Nanobody mutations at a mixed nonpolar and charged site on a Roseibium acetyltransferase

A surface that mixes nonpolar side chains, charges and exposed loop backbone poses a chemical problem: a binder must cover the greasy parts without stranding polar groups away from water. The target here, a RimJ/RimL family protein N-acetyltransferase from Roseibium, offers such a surface to a 124-residue nanobody. All structures and outcomes come from computation, and none has been measured in the laboratory.

Target sequence: MTSSALAKLPLPEPTGRLRLRLPKLKDARFYLALLNEPDYIRFITDTKVRTIRTAEAFIKVRSLPRFEKYGTGLWVVERLDTGEPIGICGLIVREELDCPDLGYAFLAAQHGKGYAREAAGAAIAFAREIMKLDRLCAIIDPDNERSAKLLTDLGFIRDGQRRLESIGSVSDYFEKPLSACACGEAGQ

Starting nanobody: QVQLVESGGGLVQPGGSLRLSCAASGFTVSSYQMAWFRQAPGKEREGVSWLKSRDGSTTYVDSVKDRFTISRHNANNTVYLQMNMLKPEDTAIYYCAATDTKVYVPFEPLYNYWGQGTQVTVSS

Predicted starting complex, target first:
Amino acid sequence: MTSSALAKLPLPEPTGRLRLRLPKLKDARFYLALLNEPDYIRFITDTKVRTIRTAEAFIKVRSLPRFEKYGTGLWVVERLDTGEPIGICGLIVREELDCPDLGYAFLAAQHGKGYAREAAGAAIAFAREIMKLDRLCAIIDPDNERSAKLLTDLGFIRDGQRRLESIGSVSDYFEKPLSACACGEAGQ
Amino acid sequence: QVQLVESGGGLVQPGGSLRLSCAASGFTVSSYQMAWFRQAPGKEREGVSWLKSRDGSTTYVDSVKDRFTISRHNANNTVYLQMNMLKPEDTAIYYCAATDTKVYVPFEPLYNYWGQGTQVTVSS
């Protein structure tokens, strides 16, 4: 479960419909469903998590330790009105990249409702305002057209491809400046 | 064992200068991302300056830009913060911090190693 040090970590602000929070062992059923989504396996990875017990182990061994090490990770996205977990969204520190990257994955039943965009907006605001980052990146499977469109809509700009050793394949690379440099003097 | 020891704090008049030192042992400062944080009375600790491990470049919070300079001296394994044109608002305990994470992130929870702090007081 969550240590008391984890409880002190800052979180993204809630949105109109969503809360981003730390993973809990009680999320195991949600993680089991999410990690076995066909699009998750196709575009991200097959974690081989197939049972509630292995989902609990995933939370303890793969998810929470990133929060312990980096102070950030993939938050559970839940609906404010029901408390229902619907996806994950957050900021990943990867040693292979020069800046943290935005990551997200949502249950297929929750697609087409604007949730991914809304949660990503909260994560971007956290990166800018709390983490004080001047840019973010994102990496996606080159065939993931839905994510490419979402990233573009969020102001990310494609900047070629990257081969990451941890992935073993080529990903499309996107980058977004975060210091909304209104340093543009009002043009005149 | 990793250890960071700050020194060089003290009392100074507005407009004055101080140089803070952070002597590191147990690791090489050029291999780590080094930073200075400060905590003013009654306020949250905030980042001041960062020295990136990958390229040695520097970043500063806006309130100290052009007045403070972070640097490192690899031969003595020490990081410095040169503080010029000091203002009463700079009064704080200053902490040296380090992380072995190579990605630049100016986010306090990323920093695993901390000194004990050194007091800087700017008073007329």

Residues are numbered sequentially along each chain, without an antibody numbering scheme. Every mutation is in the nanobody, and each mutant is built from and compared with the incumbent, the best design up to that point.

The first mutant is V103->L, at a CDR3 valine that rests against target V93 and C99. Computed binding goes down sharply. The model finds no reliable placement for the nanobody, so no new contacts can be assigned. Leucine is also nonpolar, but its longer, differently branched shape may suit this spot less well.

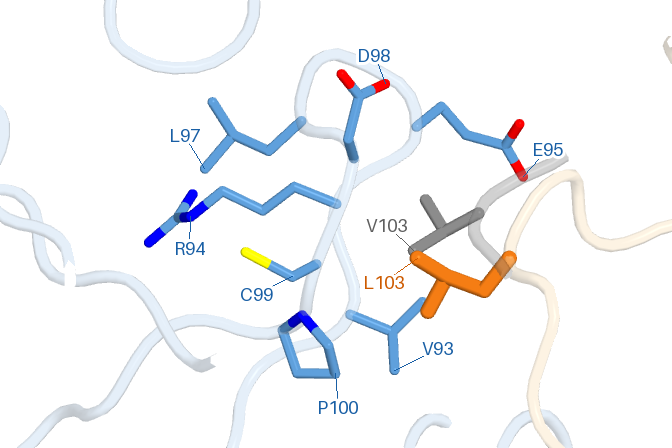
V103->L beside target V93, C99 and P100, with the old side chain in gray, the new one in orange and target residues in blue. Here and below, any dashes link polar atoms that lie close in one sampled model; the text counts only contacts that most of the models share.

Q33->Y replaces a CDR1 glutamine that has no persistent contact with the target. This mutant is far less likely to bind, by the model, and its position on the target is uncertain. The contacts do not explain this, although a bulky ring could disturb the nanobody's own loops.

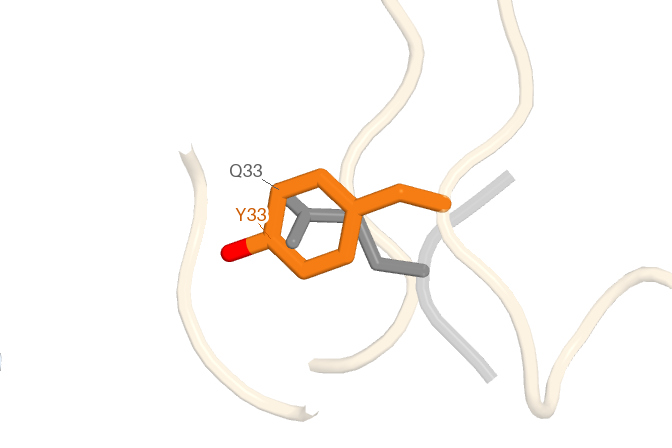
Q33->Y, with no target residue near enough to be drawn.

In CDR2, R54->H changes an arginine that forms a salt bridge with target D98 and hydrogen bonds to the backbone of target E95 and L97. Predicted binding is greatly reduced. No dependable complex emerges, plausibly because histidine, shorter and mostly neutral, cannot reach and complement this acidic loop.

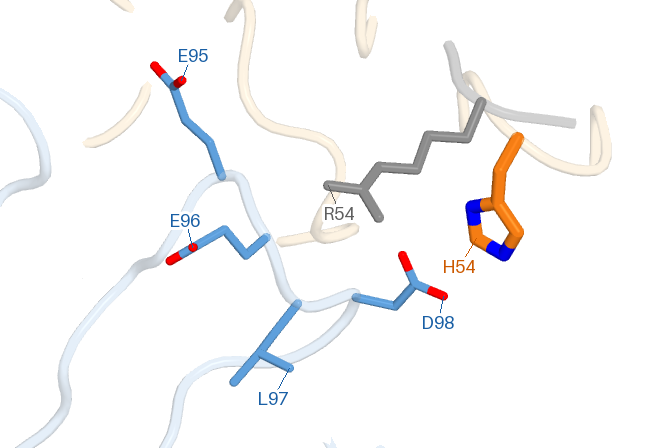
R54->H near target E95, E96, L97 and D98.

T101->S + Y104->L + F107->L alters CDR3 at three points. T101 lies against target Y70, Y104 grazes target L133, and F107 sits among target P10, G71, F126, I130 and M131. The combination is predicted to impair binding severely, and leaves the docking unresolved. All three side chains shrink, which may cost nonpolar contact, but their effects cannot be separated.

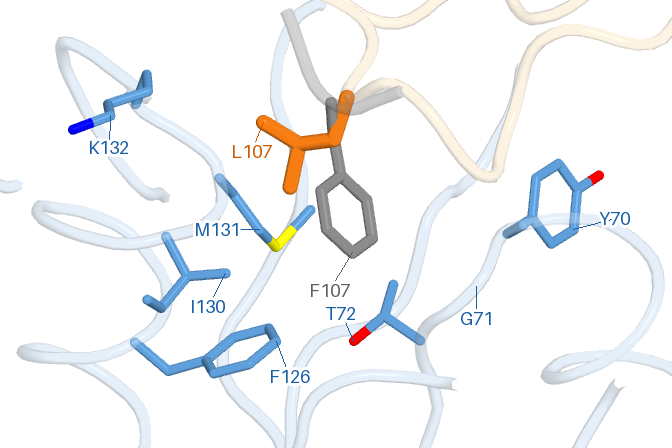
F107->L near target G71, F126, I130 and M131, with the mutant overlaid on the incumbent's pose.

F107->P changes only the phenylalanine in that largely nonpolar pocket. Computed binding falls steeply, with no trustworthy arrangement of the two chains. Proline probably fills too little of the pocket, and it also constrains the loop backbone.

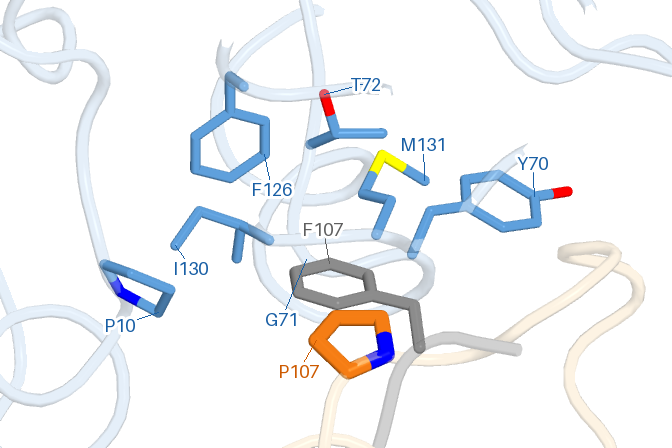
F107->P among target P10, G71, F126, I130 and M131.

P106->N replaces the neighboring proline, which leans on target K132. By the model, the mutant is much less likely to bind. It has no well-defined placement, perhaps because proline's rigidity helps present the adjacent ring to its pocket.

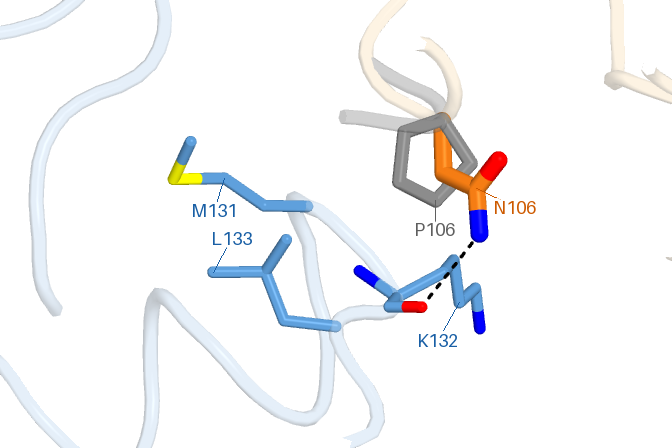
P106->N beside target M131, K132 and L133.

V105->S + F107->Y + N112->D combines changes at a valine touching target P100 and L133, the pocket phenylalanine, and an asparagine that brushes target K69. Predicted binding is greatly improved, and this mutant becomes the incumbent. S105 hydrogen bonds to the backbone of target M131, Y107 keeps the pocket contacts and adds a hydrogen bond to the backbone of target G71, and D112 forms a salt bridge with target K69.

Elsewhere, nanobody K102 gains contact with target L97 and D98, and nanobody V103 with target P100. Nanobody R54 gives up its bonds to target E95 and D98, and the K102 backbone loses its bond to target E95. The new hydrogen bonds may fix CDR3 more precisely while preserving the aromatic fit, but no single mutation can be credited.

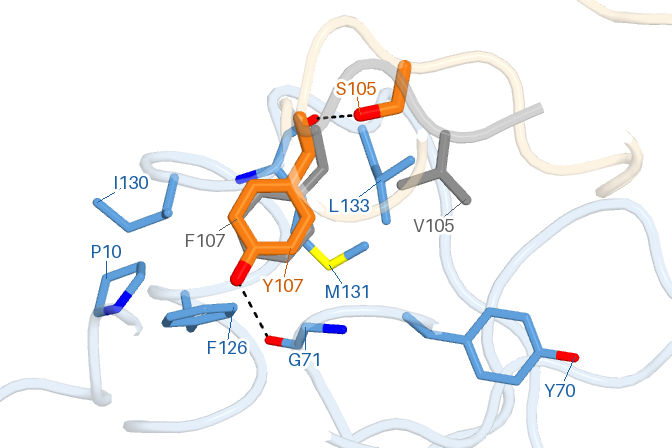
F107->Y and V105->S with target P10, G71, F126, I130, M131 and L133.

L110->F enlarges a CDR3 leucine that contacts target Y70 and M131. The mutation is predicted to impair binding substantially. The nanobody shifts, and F110 retains only Y70. Nanobody S105 loses its hydrogen bond and K102 its contacts with target L97 and D98, suggesting that the ring pushes the loop out of register.

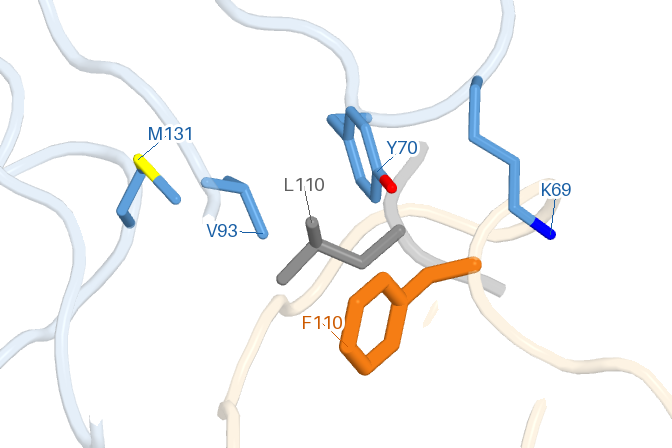
L110->F near target K69, Y70, V93 and M131.

K102->Y + Y107->M + D112->H replaces the pocket tyrosine, the aspartate paired with target K69, and a lysine that lies along target L97 and D98 while hydrogen bonding to the backbone of target E95. Computed binding drops a long way, and the model cannot settle on a complex. Losing either the pocket ring or the positive charge beside the acidic loop could contribute, but neither is isolated.

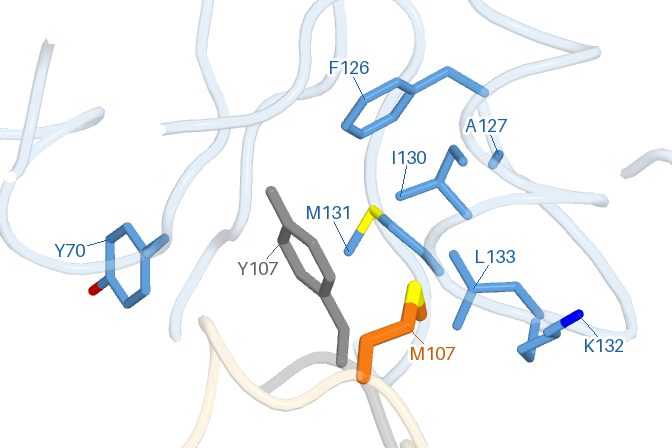
Y107->M near target Y70, F126, I130 and M131, with the mutant overlaid on the incumbent's pose.

D112->K reverses the charge of the residue that forms the salt bridge with target K69. Predicted binding is improved, and the mutant takes over as incumbent. K112 lies against K69, bringing two positive charges close together. Contact between their hydrocarbon stems may help, but the contacts do not really account for the gain. The salt bridge appears dispensable, so it is a doubtful explanation for the earlier improvement.

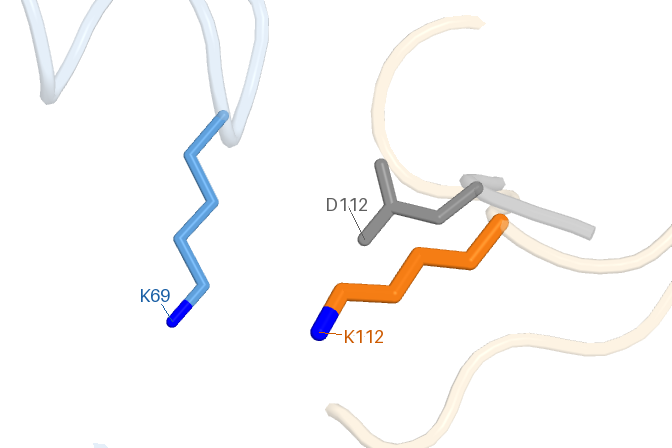
D112->K beside target K69.

Y107->E substitutes an acid for the tyrosine that fills the pocket and bonds to target G71. This mutant is far less likely to bind, by the model, and cannot be placed with confidence. Burying a carboxylate among target F126, I130 and M131 would be costly, and the ring's broad contact is removed too.

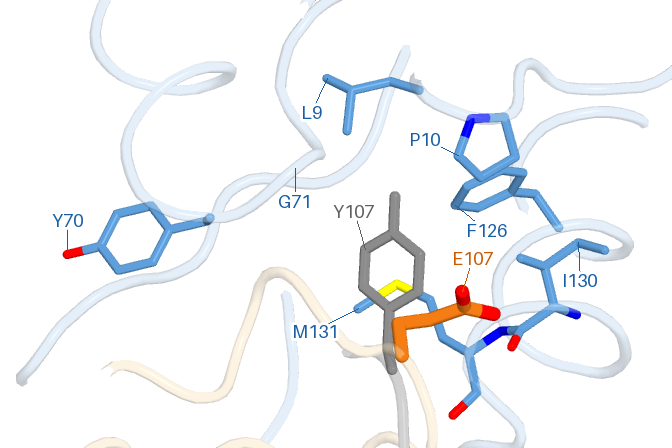
Y107->E near target P10, G71, F126, I130 and M131, with the mutant overlaid on the incumbent's pose.

S105->G + Y107->I + P109->K changes the serine bonded to target M131, the pocket tyrosine, and a proline resting on target L9 and G71. Predicted binding is heavily reduced, and no credible docking results. Two hydrogen-bonding hydroxyls disappear and the loop probably becomes more flexible, though the share of each mutation is unknown.

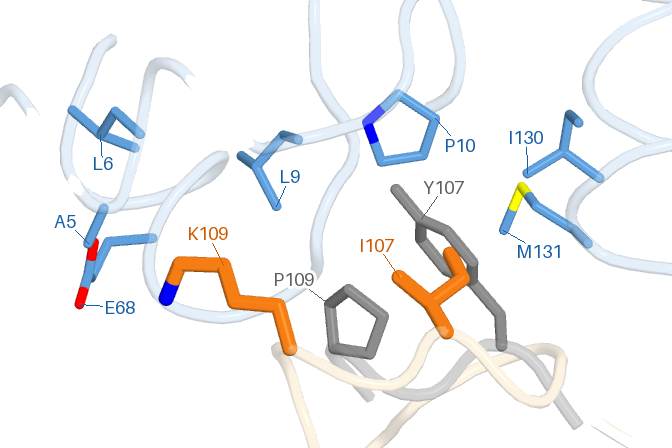
Y107->I and P109->K near target L9, P10, I130 and M131.

In T101->P + P106->N + Y107->F, the original threonine touches target Y70 and V93, the proline touches target K132, and the tyrosine occupies the pocket. Computed binding goes down by a wide margin. The nanobody adopts a different pose, with F107 against target M1, K8 and L9 and no lasting contacts from P101 or N106. Phenylalanine fits the pocket in the starting design, so altered loop shape is a plausible cause, especially as P106->N is also unfavorable alone.

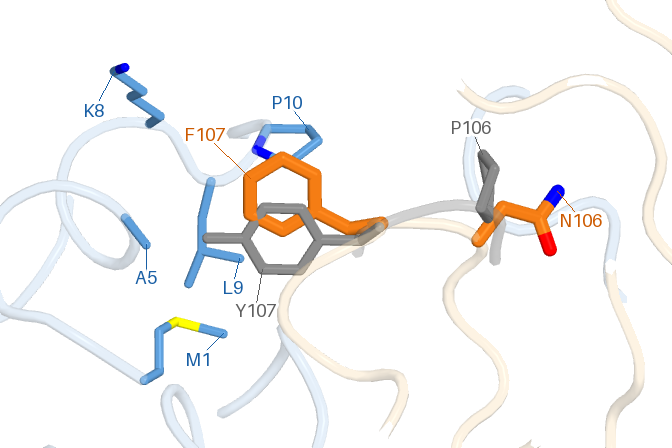
Y107->F and P106->N near target M1, K8, L9 and P10, with the two designs superimposed.

Y107->L swaps only the pocket tyrosine, this time for a smaller nonpolar residue. The change is predicted to impair binding strongly. L107 still reaches target P10, G71 and M131, but loses F126, I130 and the hydrogen bond. The nanobody shifts, and new contacts from its T59, V103 and Y104 come with losses at its T101 and K102. Nonpolar character alone seems insufficient without the reach of a ring.

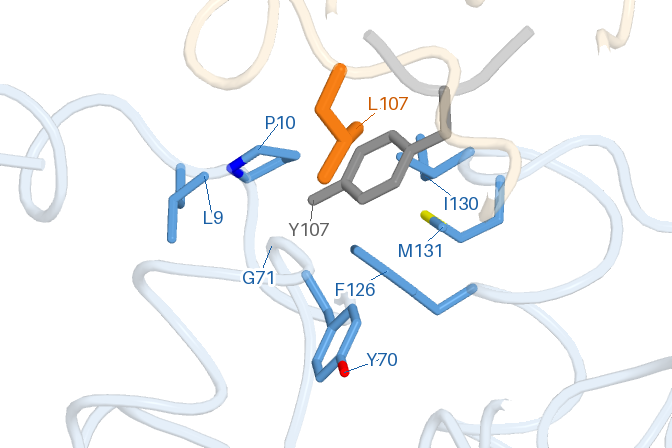
Y107->L among target P10, G71, F126, I130 and M131.

V103->W + Y104->Q + P106->Y replaces a valine against target V93 and P100, a tyrosine in glancing contact with target D98 and L133, and the proline on target K132. The model makes this mutant much less likely to bind. W103 spreads over target V93, D98, C99, P100 and L133, Q104 skims L133, and Y106 touches target K132 and G184. However, the pose shifts, nanobody T101 loses its contacts, and nanobody R54 approaches the like-charged target R135. The added bulk may displace the loop.

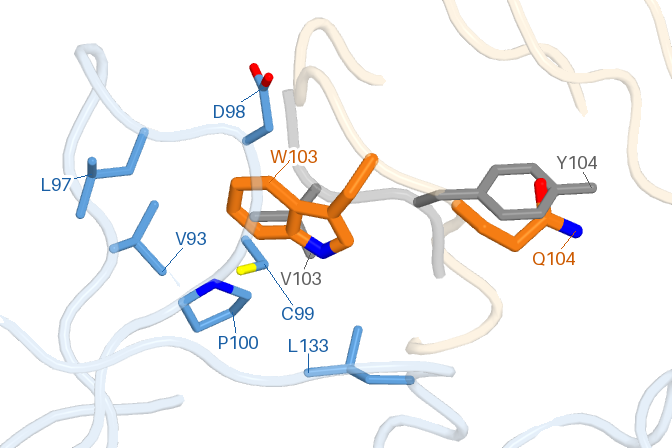
V103->W and Y104->Q near target V93, D98, C99, P100 and L133.

S105->P + P106->V + Y107->R rewrites the stretch that bonds to target M131, leans on target K132 and fills the pocket. Predicted binding is sharply reduced, with no reliable complex to inspect. A charge aimed at a nonpolar pocket, a lost hydroxyl and a relocated proline are all possible causes.

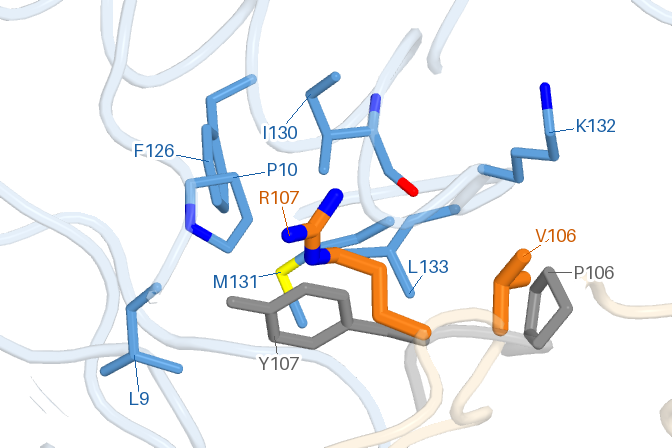
Y107->R and P106->V near target F126, I130, M131 and K132, with the mutant overlaid on the incumbent's pose.

The best design overall carries V105->S + F107->Y + N112->K relative to the start. Its predicted binding is greatly improved, and the model is confident in its interface, which again includes the salt bridge from nanobody R54 to target D98.

Final nanobody: QVQLVESGGGLVQPGGSLRLSCAASGFTVSSYQMAWFRQAPGKEREGVSWLKSRDGSTTYVDSVKDRFTISRHNANNTVYLQMNMLKPEDTAIYYCAATDTKVYSPYEPLYKYWGQGTQVTVSS

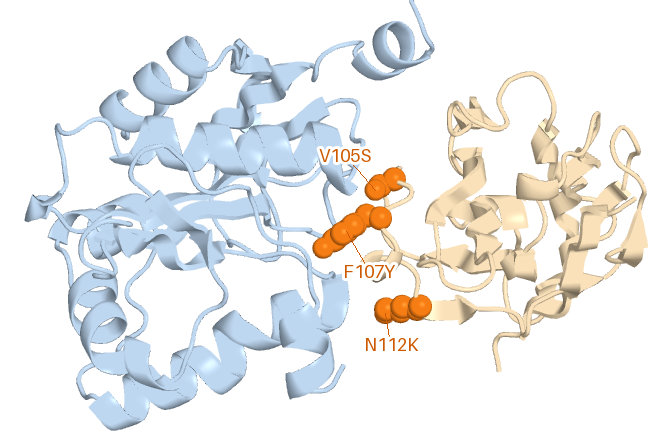
The final complex, with the target in pale blue, the nanobody in pale orange and side chains that differ from the start as orange spheres.

For this target, the predictions favor an aromatic ring at nanobody position 107, in the pocket formed by target P10, G71, F126, I130 and M131. The best combination pairs tyrosine there with serine at 105, both hydrogen bonding to target backbone. Around them, the favored design keeps compact side chains: T101, V103 and L110 against target Y70, V93 and P100, and prolines at 106 and 109. Nanobody R54 and K102 supply long, positive side chains for the acidic target loop from E95 to D98, while lysine is preferred to aspartate at 112 despite nearby target K69. Support is weaker for positions 101, 102, 105 and 109, which change only in combinations. The predictions disfavor nonaromatic residues at 107, extra bulk at 103 or 110, asparagine at 106, histidine at 54 and tyrosine at 33.